# Shaping a minibinder around a WXG100 protein

A lone tryptophan sits in a loop between two helices of our target, a WXG100 family type VII secretion protein from a Lachnospiraceae bacterium. Beside it runs a strip of methionines, leucines and other greasy side chains, edged with charged residues. An 88-residue minibinder lays its third and fourth helices along this strip. All the structures and binding changes here are a computer's predictions, and none has been observed in an experiment.

The target sequence: MNPLRTRRDIEIDFVKACNQSKELMDISQSLVKIARSDMAETMAMMRSGWKGENAESFYEKTEELRGELMNNAEDLLKIANHIHHTADIIYNAEMIAIGVCS

The starting binder: MAGLDDKELKEAISFLKKNPGQTEKVVKKAVKFYKKQVDEEIKNPELKKIGYKLLSLAEENKDKMSSSAAQAFLILMNLLLEVAKKLN

Predicted structure:
Amino acid sequence: MNPLRTRRDIEIDFVKACNQSKELMDISQSLVKIARSDMAETMAMMRSGWKGENAESFYEKTEELRGELMNNAEDLLKIANHIHHTADIIYNAEMIAIGVCS
Amino acid sequence: MAGLDDKELKEAISFLKKNPGQTEKVVKKAVKFYKKQVDEEIKNPELKKIGYKLLSLAEENKDKMSSSAAQAFLILMNLLLEVAKKLN
């Protein structure tokens, strides 16, 4: 244990980790909006103006893209939750170590 | 620089609406522009592969796309680049 670590040092690290988690959650929410809303509206407009076998191949690849966006959003949310959970554990352990919480 | 900014996108869409006979030319130029953007701006390999395929399909079929489909294609490619920027 480093005897120079203060309560303020521990709290700053915790806030920093929570901010990183929030940034990832915000990105995840943005990806979901793009995949579910913006792309769906764009694809509907495109389907009205382009039909045929080649058009359907394009739409199939675009649905693959939507799936990849949703997968990335899910992964970012899992990472954000892990960061927050780990930050909670570290915060509590460090506060115990400096005698704030027994 | 990733994609067209909001003003540039609106101008391209307006041009397509006013000049439907130019649709093939616009798609051809857009594919060249967005291919460079996909090459340079997308680091996620799965998104990059999908971007190349979408560009290939659009170029192969540029003479069969309506003006409205071309407008949607521009919007779609800009959305892809917006996502890629968030994931970089």
């Amino acid at each position: 244990m480093n005897p120079l670590r203060t309560r303020r040092d521990i709290e700053i690290d915790f806030v920093k980790a929570c901010n990183q988690s929030k940034e990832l959650m915000d990105i995840s929410q943005s990806l979901v909006k793009i995949a579910r809303s913006d792309m769906a509206e764009t694809m509907a407009m495109m389907r009205s103006g382009w039909k045929g076998e080649n058009a359907e191949s394009f739409y199939e690849k675009t649905e693959e893209l939507r799936g990849e966006l949703m997968n990335n959003a899910e992964d970012l949310l899992k990472i954000a939750n892990h960061i927050h959970h780990t930050a909670d554990i570290i915060y509590n352990a460090e506060m115990i170590a400096i005698g704030v919480c027994s | 620089m990733a994609g067209l900014d909001d003003k540039e996108l609106k101008e391209a869409i307006s041009f397509l609406k006013k000049n439907p006979g130019q649709t093939e030319k616009v798609v051809k130029k857009a594919v060249k522009f967005y291919k460079k953007q996909v090459d340079e701006e997308i680091k996620n390999p799965e998104l990059k592969k999908i971007g190349y395929k979408l560009l290939s399909l659009a170029e192969e079929n540029k003479d069969k796309m309506s003006s409205s489909a071309a407008q949607a294609f521009l919007i779609l490619m800009n959305l892809l680049l917006e996502v890629a920027k968030k994931l970089n």

Edits are always to the binder. Each design is built on, and compared with, the best one so far, which we call the reference.

## The middle of helix 3

The first edit is L57M, at a leucine that rests against the target's S57 and F58. Predicted affinity turns out much higher. Methionine keeps both neighbors and also reaches the target's K61, probably because its longer, flexible chain can lie along the lysine's hydrocarbon stem. This design becomes the reference.

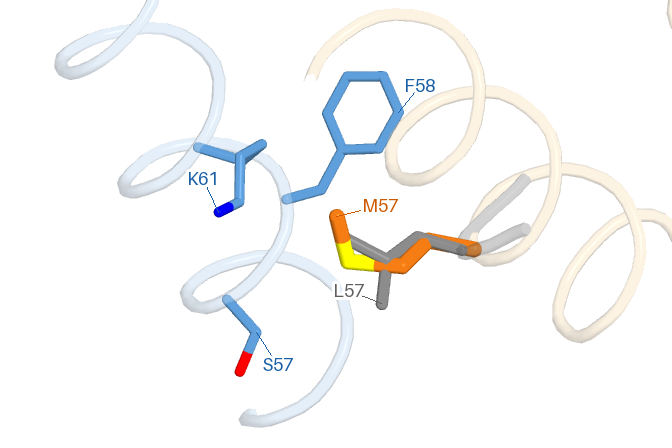
L57M beside the target's S57, F58 and K61, with the old side chain in gray, the new one in orange and target residues in blue. Each close-up shows one of several predicted models, with close polar atoms joined by dashes; the description keeps to bonds found in a majority of the models.

## Along the two binding helices

V83F enlarges a helix 4 valine that nestles among the target's L31, I34 and L69. Judged against the reference, this design's modelled hold is far looser. The ring adds a contact with the target's N72, but on helix 3 the binder's L47 and I50 each lose a partner. The ring may be too bulky to let both helices settle, and valine stays.

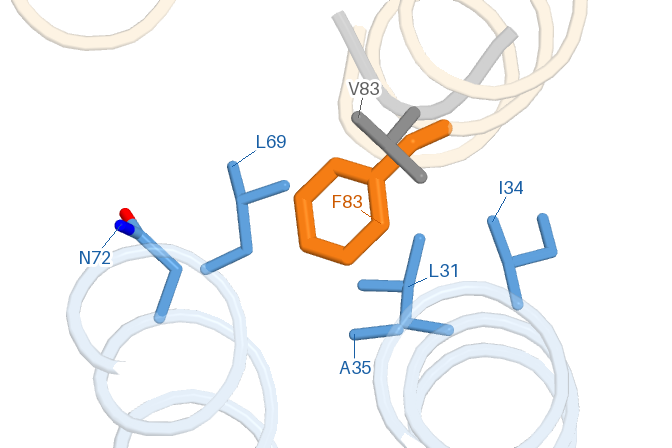
V83F with the target's L31, I34, A35, L69 and N72.

The next design combines I50K, A69W and L80I. The binder's I50 lies against the target's K61, E64 and L65, its A69 against G49, and its L80 against L65. If we introduce all three, we can expect much weaker binding. No reliable bound structure emerges, so no single edit can be blamed. Possible problems are a charge beside the target's L65, a large ring against its loop, and a changed branching pattern at binder position 80. None is kept.

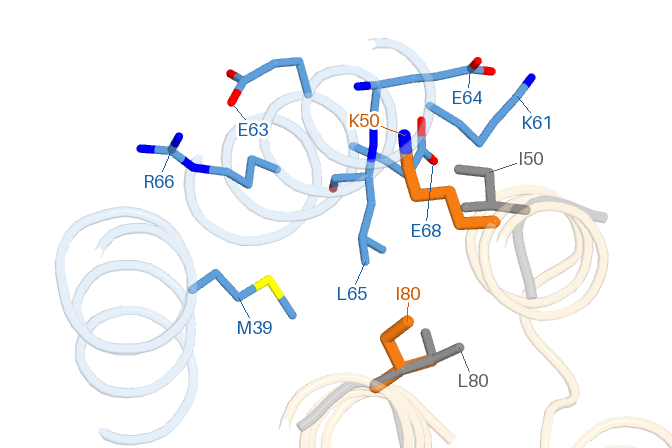
I50K and L80I laid onto the earlier design's pose, near the target's M39, K61, E64, L65 and E68.

Y34V, A72I and L80I also arrive together. The binder's Y34, on helix 2, has no lasting contact with the target, while A72 meets the target's T42, M45 and M46, and L80 meets its L65. This design is predicted to bind far less avidly than the reference, and again its placement is uncertain. Isoleucine might crowd the methionines, or losing the tyrosine might unsettle the binder's fold. L80I appears in both triple edits but is never tested alone. The reference stands.

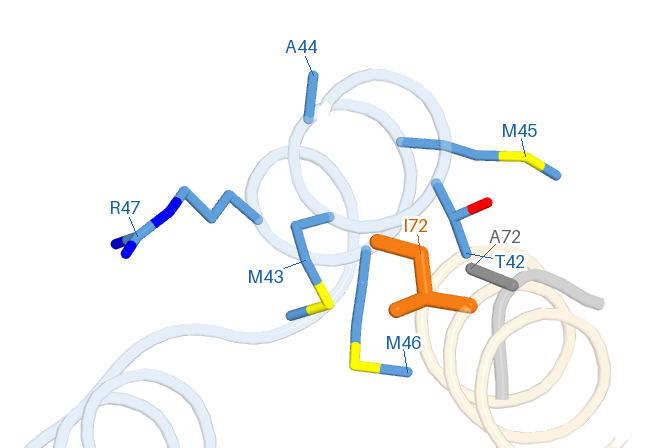
A72I laid onto the earlier design's pose, near the target's T42, M43, M45 and M46.

## The loop facing the tryptophan

S66Y changes a serine in the loop joining helices 3 and 4. It hydrogen-bonds to the backbone of the target's G49, right beside W50, and the two main chains also bond to each other. Computed affinity comes out much lower, with no convincing bound arrangement. Such a close approach of backbones plausibly suits a small polar residue and leaves little room for a ring. Serine stays.

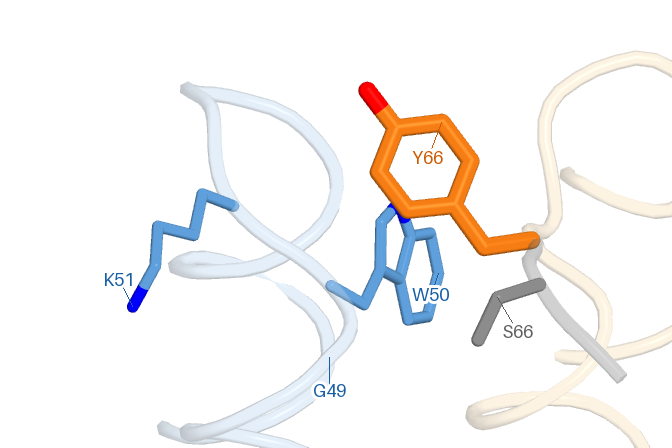
S66Y beside the target's G49, W50 and K51.

## Charged edges and greasy center

E82K reverses the charge of a helix 4 residue that leans on the target's I34. Its predicted grip is far looser than the reference's, and the complex cannot be modelled with confidence. A single nonpolar contact does not explain so large a change. The edit is set aside.

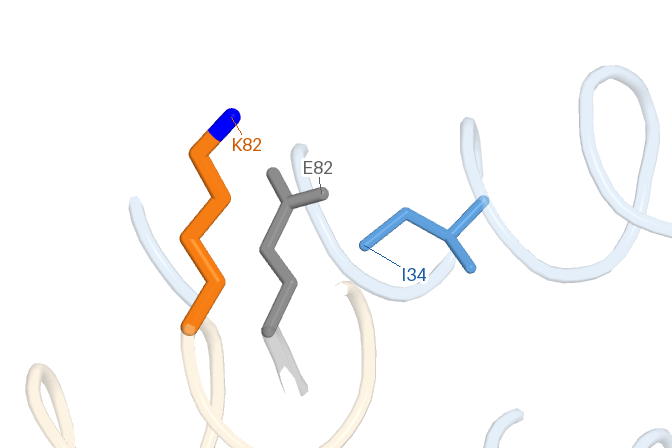
E82K next to the target's I34.

I50E, L76E and L87N make three greasy positions polar. I50 touches the target's K61, E64 and L65, L76 its M39, M43 and F58, and L87 its L31 and N72. With these edits, the model gives much weaker binding and no dependable pose. Burying carboxylates against nonpolar surface is costly, which is a likely cause, though the three effects cannot be separated. All are dropped.

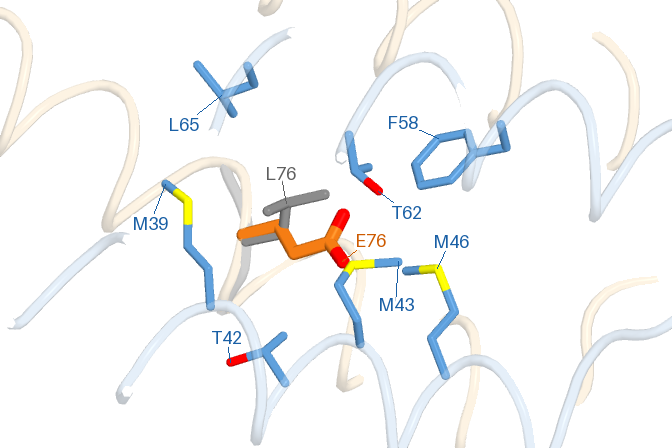
L76E laid onto the earlier design's pose, among the target's M39, T42, M43, M46, F58, T62 and L65.

Now E82K is joined by K53E and A72G. The binder's K53 sits against the target's K61, A72 against its T42, M45 and M46, and E82 against its I34. The design is expected to bind more avidly than the reference. E53 forms a salt bridge with the target's K61, although it also lies near the like-charged E64. G72 only grazes the alanine's old partners, and K82 still touches I34.

Replacing a lysine pair with opposite charges could help, as could making room at binder position 72, but the gain belongs to the set. Since E82K fared so badly alone, its effect seems to depend on context. All three edits enter the reference.

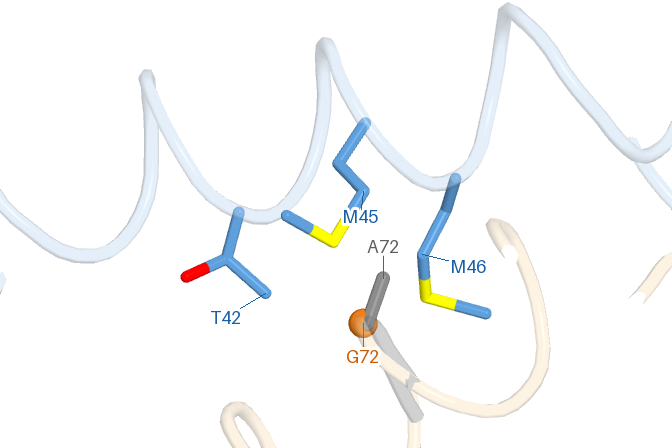
A72G facing the target's T42, M45 and M46.

L79A trims a helix 4 leucine that spans the target's I34, D38 and M39. Predicted affinity falls. Alanine just brushes I34, probably leaving a nonpolar patch uncovered, so leucine is retained.

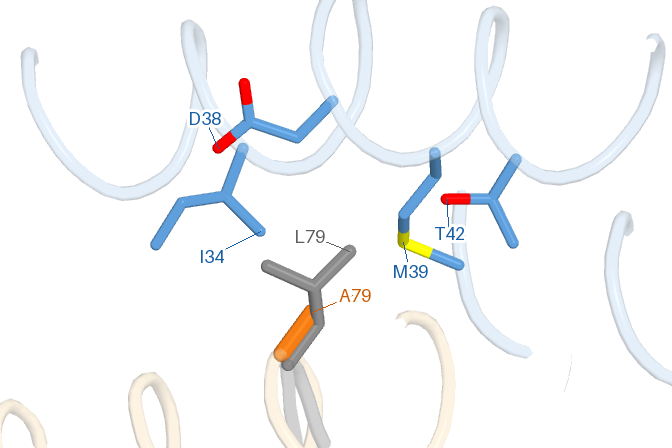
L79A with the target's I34, D38, M39 and T42.

E53T replaces the glutamate paired with the target's K61. Against the reference, the modelled hold is neither firmer nor looser. Threonine still touches K61, but gives up both the salt bridge and the like-charge approach to the target's E64. Those losses may cancel, and the bridge itself appears dispensable. The reference keeps E53.

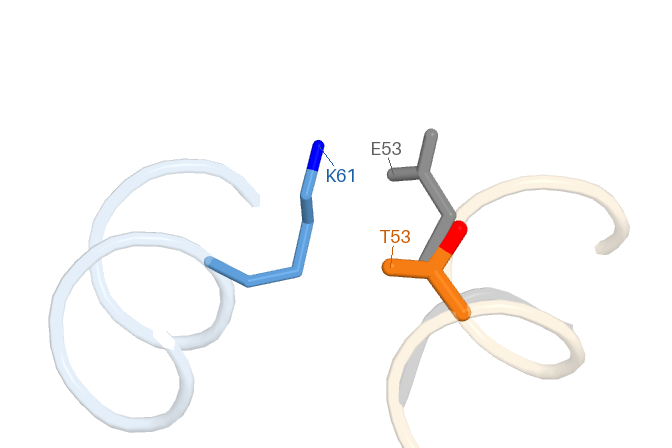
E53T beside the target's K61.

## Helix 4 and the target's I34

V83A shrinks the valine that touches the target's L31, I34 and L69. If we make this edit, the prediction is tighter binding. Alanine lets go of L31 but keeps the other two, while the binder's L47 gains contact with the target's E68 and L69. Together with the phenylalanine result, this suggests that less bulk here lets helix 3 seat better. A83 joins the reference.

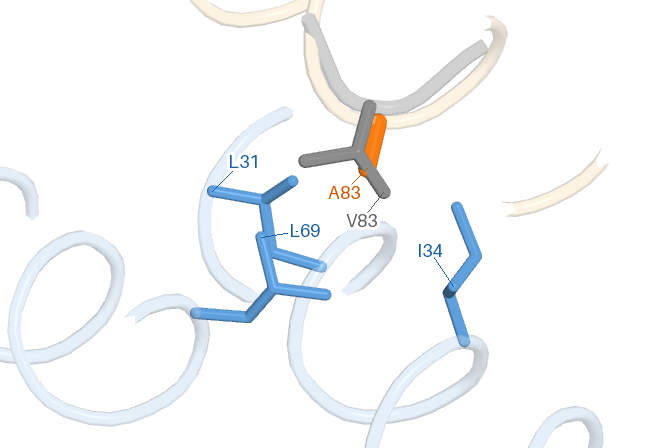
V83A with the target's L31, I34 and L69.

L79A is tried on this new background, where the leucine still covers the target's I34, D38 and M39. The design is predicted to bind less avidly than the reference. This time alanine reaches only M39. It again seems too short to bridge the patch, and L79 stays.

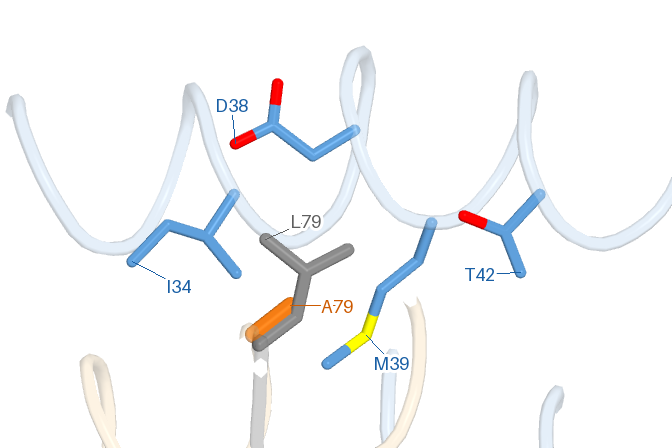
L79A in the A83 background, with the target's I34, D38, M39 and T42.

## The end of helix 3

N61H swaps an asparagine that touches the target's W50 and N54 and hydrogen-bonds to the latter. Computed affinity is essentially unchanged. Histidine keeps both neighbors without the hydrogen bond, so either the bond matters little or the ring's packing makes up for it. Asparagine remains.

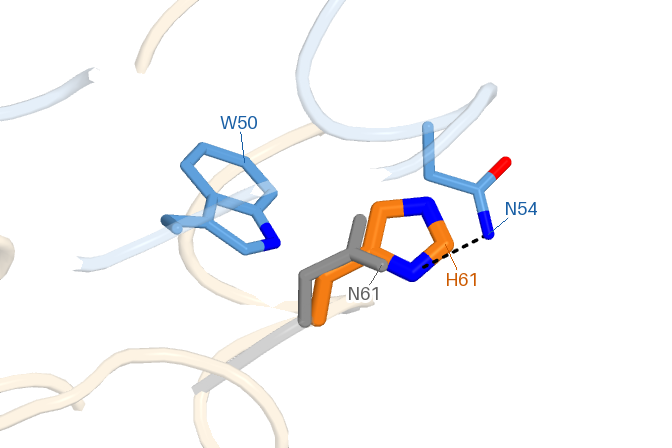
N61H beside the target's W50 and N54.

## Helix 4 around the target's T42

I75T puts a smaller, more polar side chain in place of an isoleucine resting on the target's T42. The predicted hold is about as firm as the reference's. Threonine, which branches at the same carbon, preserves that contact, so the extra hydrocarbon seems to add little. The edit is not adopted.

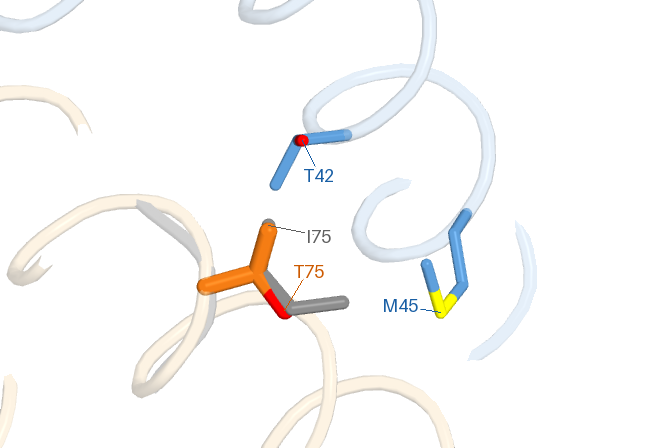
I75T near the target's T42 and M45.

L79N offers a polar residue of roughly similar shape where leucine meets the target's I34, D38 and M39. With it, we can expect looser binding. Asparagine makes only glancing contact with those residues and T42. As with alanine, the likely cost is lost nonpolar coverage, and leucine is kept.

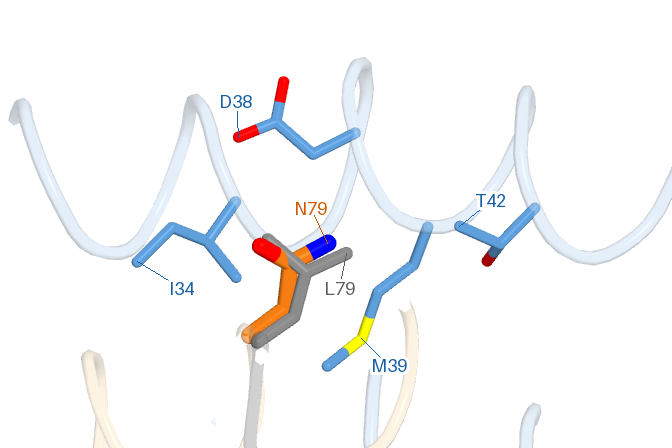
L79N with the target's I34, D38, M39 and T42.

G72S adds a small side chain where glycine skims the target's T42, M45 and M46. This design is expected to bind about as well as the reference. Serine settles against M46, apparently small enough to fit without bringing a net benefit. Glycine stays.

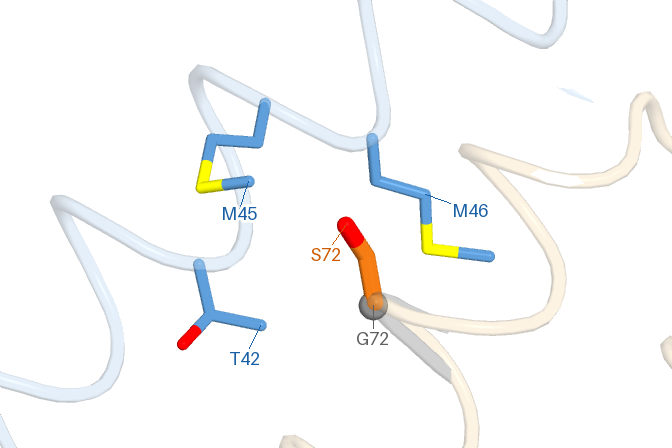
G72S facing the target's T42, M45 and M46.

I75K brings a charge to the isoleucine position opposite the target's T42. Predicted affinity turns out much the same. Lysine only lightly touches the target's T42 and M45, suggesting a rim position from which a charge can point into water. The reference keeps I75.

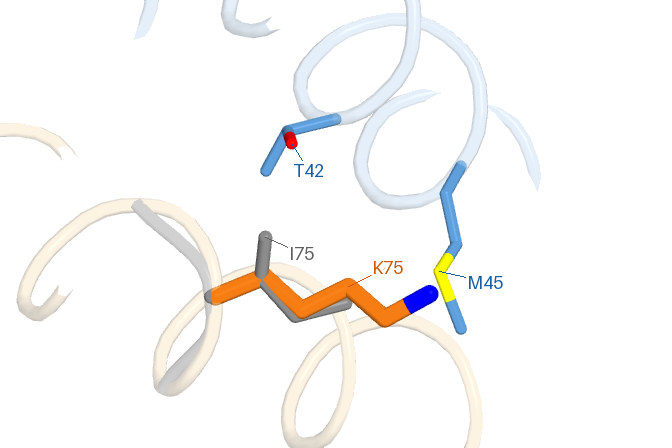
I75K near the target's T42 and M45.

## What this target wants

The best design carries K53E, L57M, A72G, E82K and V83A. Its interface is modelled with confidence, and it is predicted to bind far better than the starting binder.

Its sequence: MAGLDDKELKEAISFLKKNPGQTEKVVKKAVKFYKKQVDEEIKNPELKKIGYELLSMAEENKDKMSSSAAQGFLILMNLLLKAAKKLN

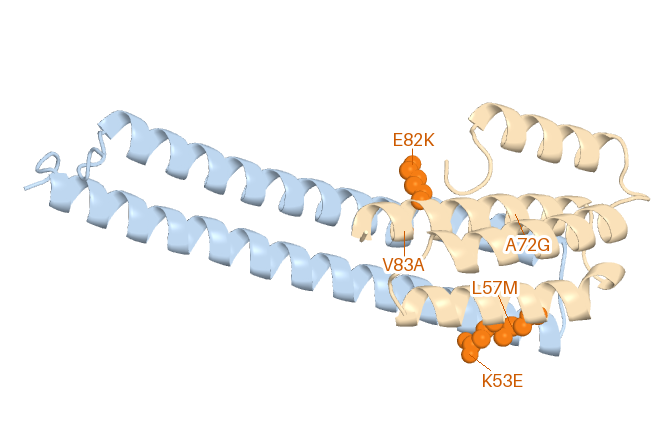
The whole final complex, with the target in pale blue, the binder in pale orange and side chains that differ from the start as orange spheres.

The predictions favor a nonpolar center with carefully sized side chains. The clearest preferences are methionine at binder position 57, reaching across the target's S57, F58 and K61, leucine at 79 over its I34 and M39, and a small residue at 83. The binder's I50, L54, F73, L76, L80 and L87 complete the greasy face, though none is tested alone. In the loop, the model favors keeping serine at 66 against the backbone of the target's G49.

The edges look more forgiving. Binder position 53 takes glutamate or threonine, 61 asparagine or histidine, 72 glycine or serine, and 75 isoleucine, threonine or lysine. The predictions argue against aromatic bulk at 66 or 83, a short or polar residue at 79, and making several of the greasy positions polar at once. Lysine at 82 calls for caution, since it does well only alongside the edits at 53 and 72.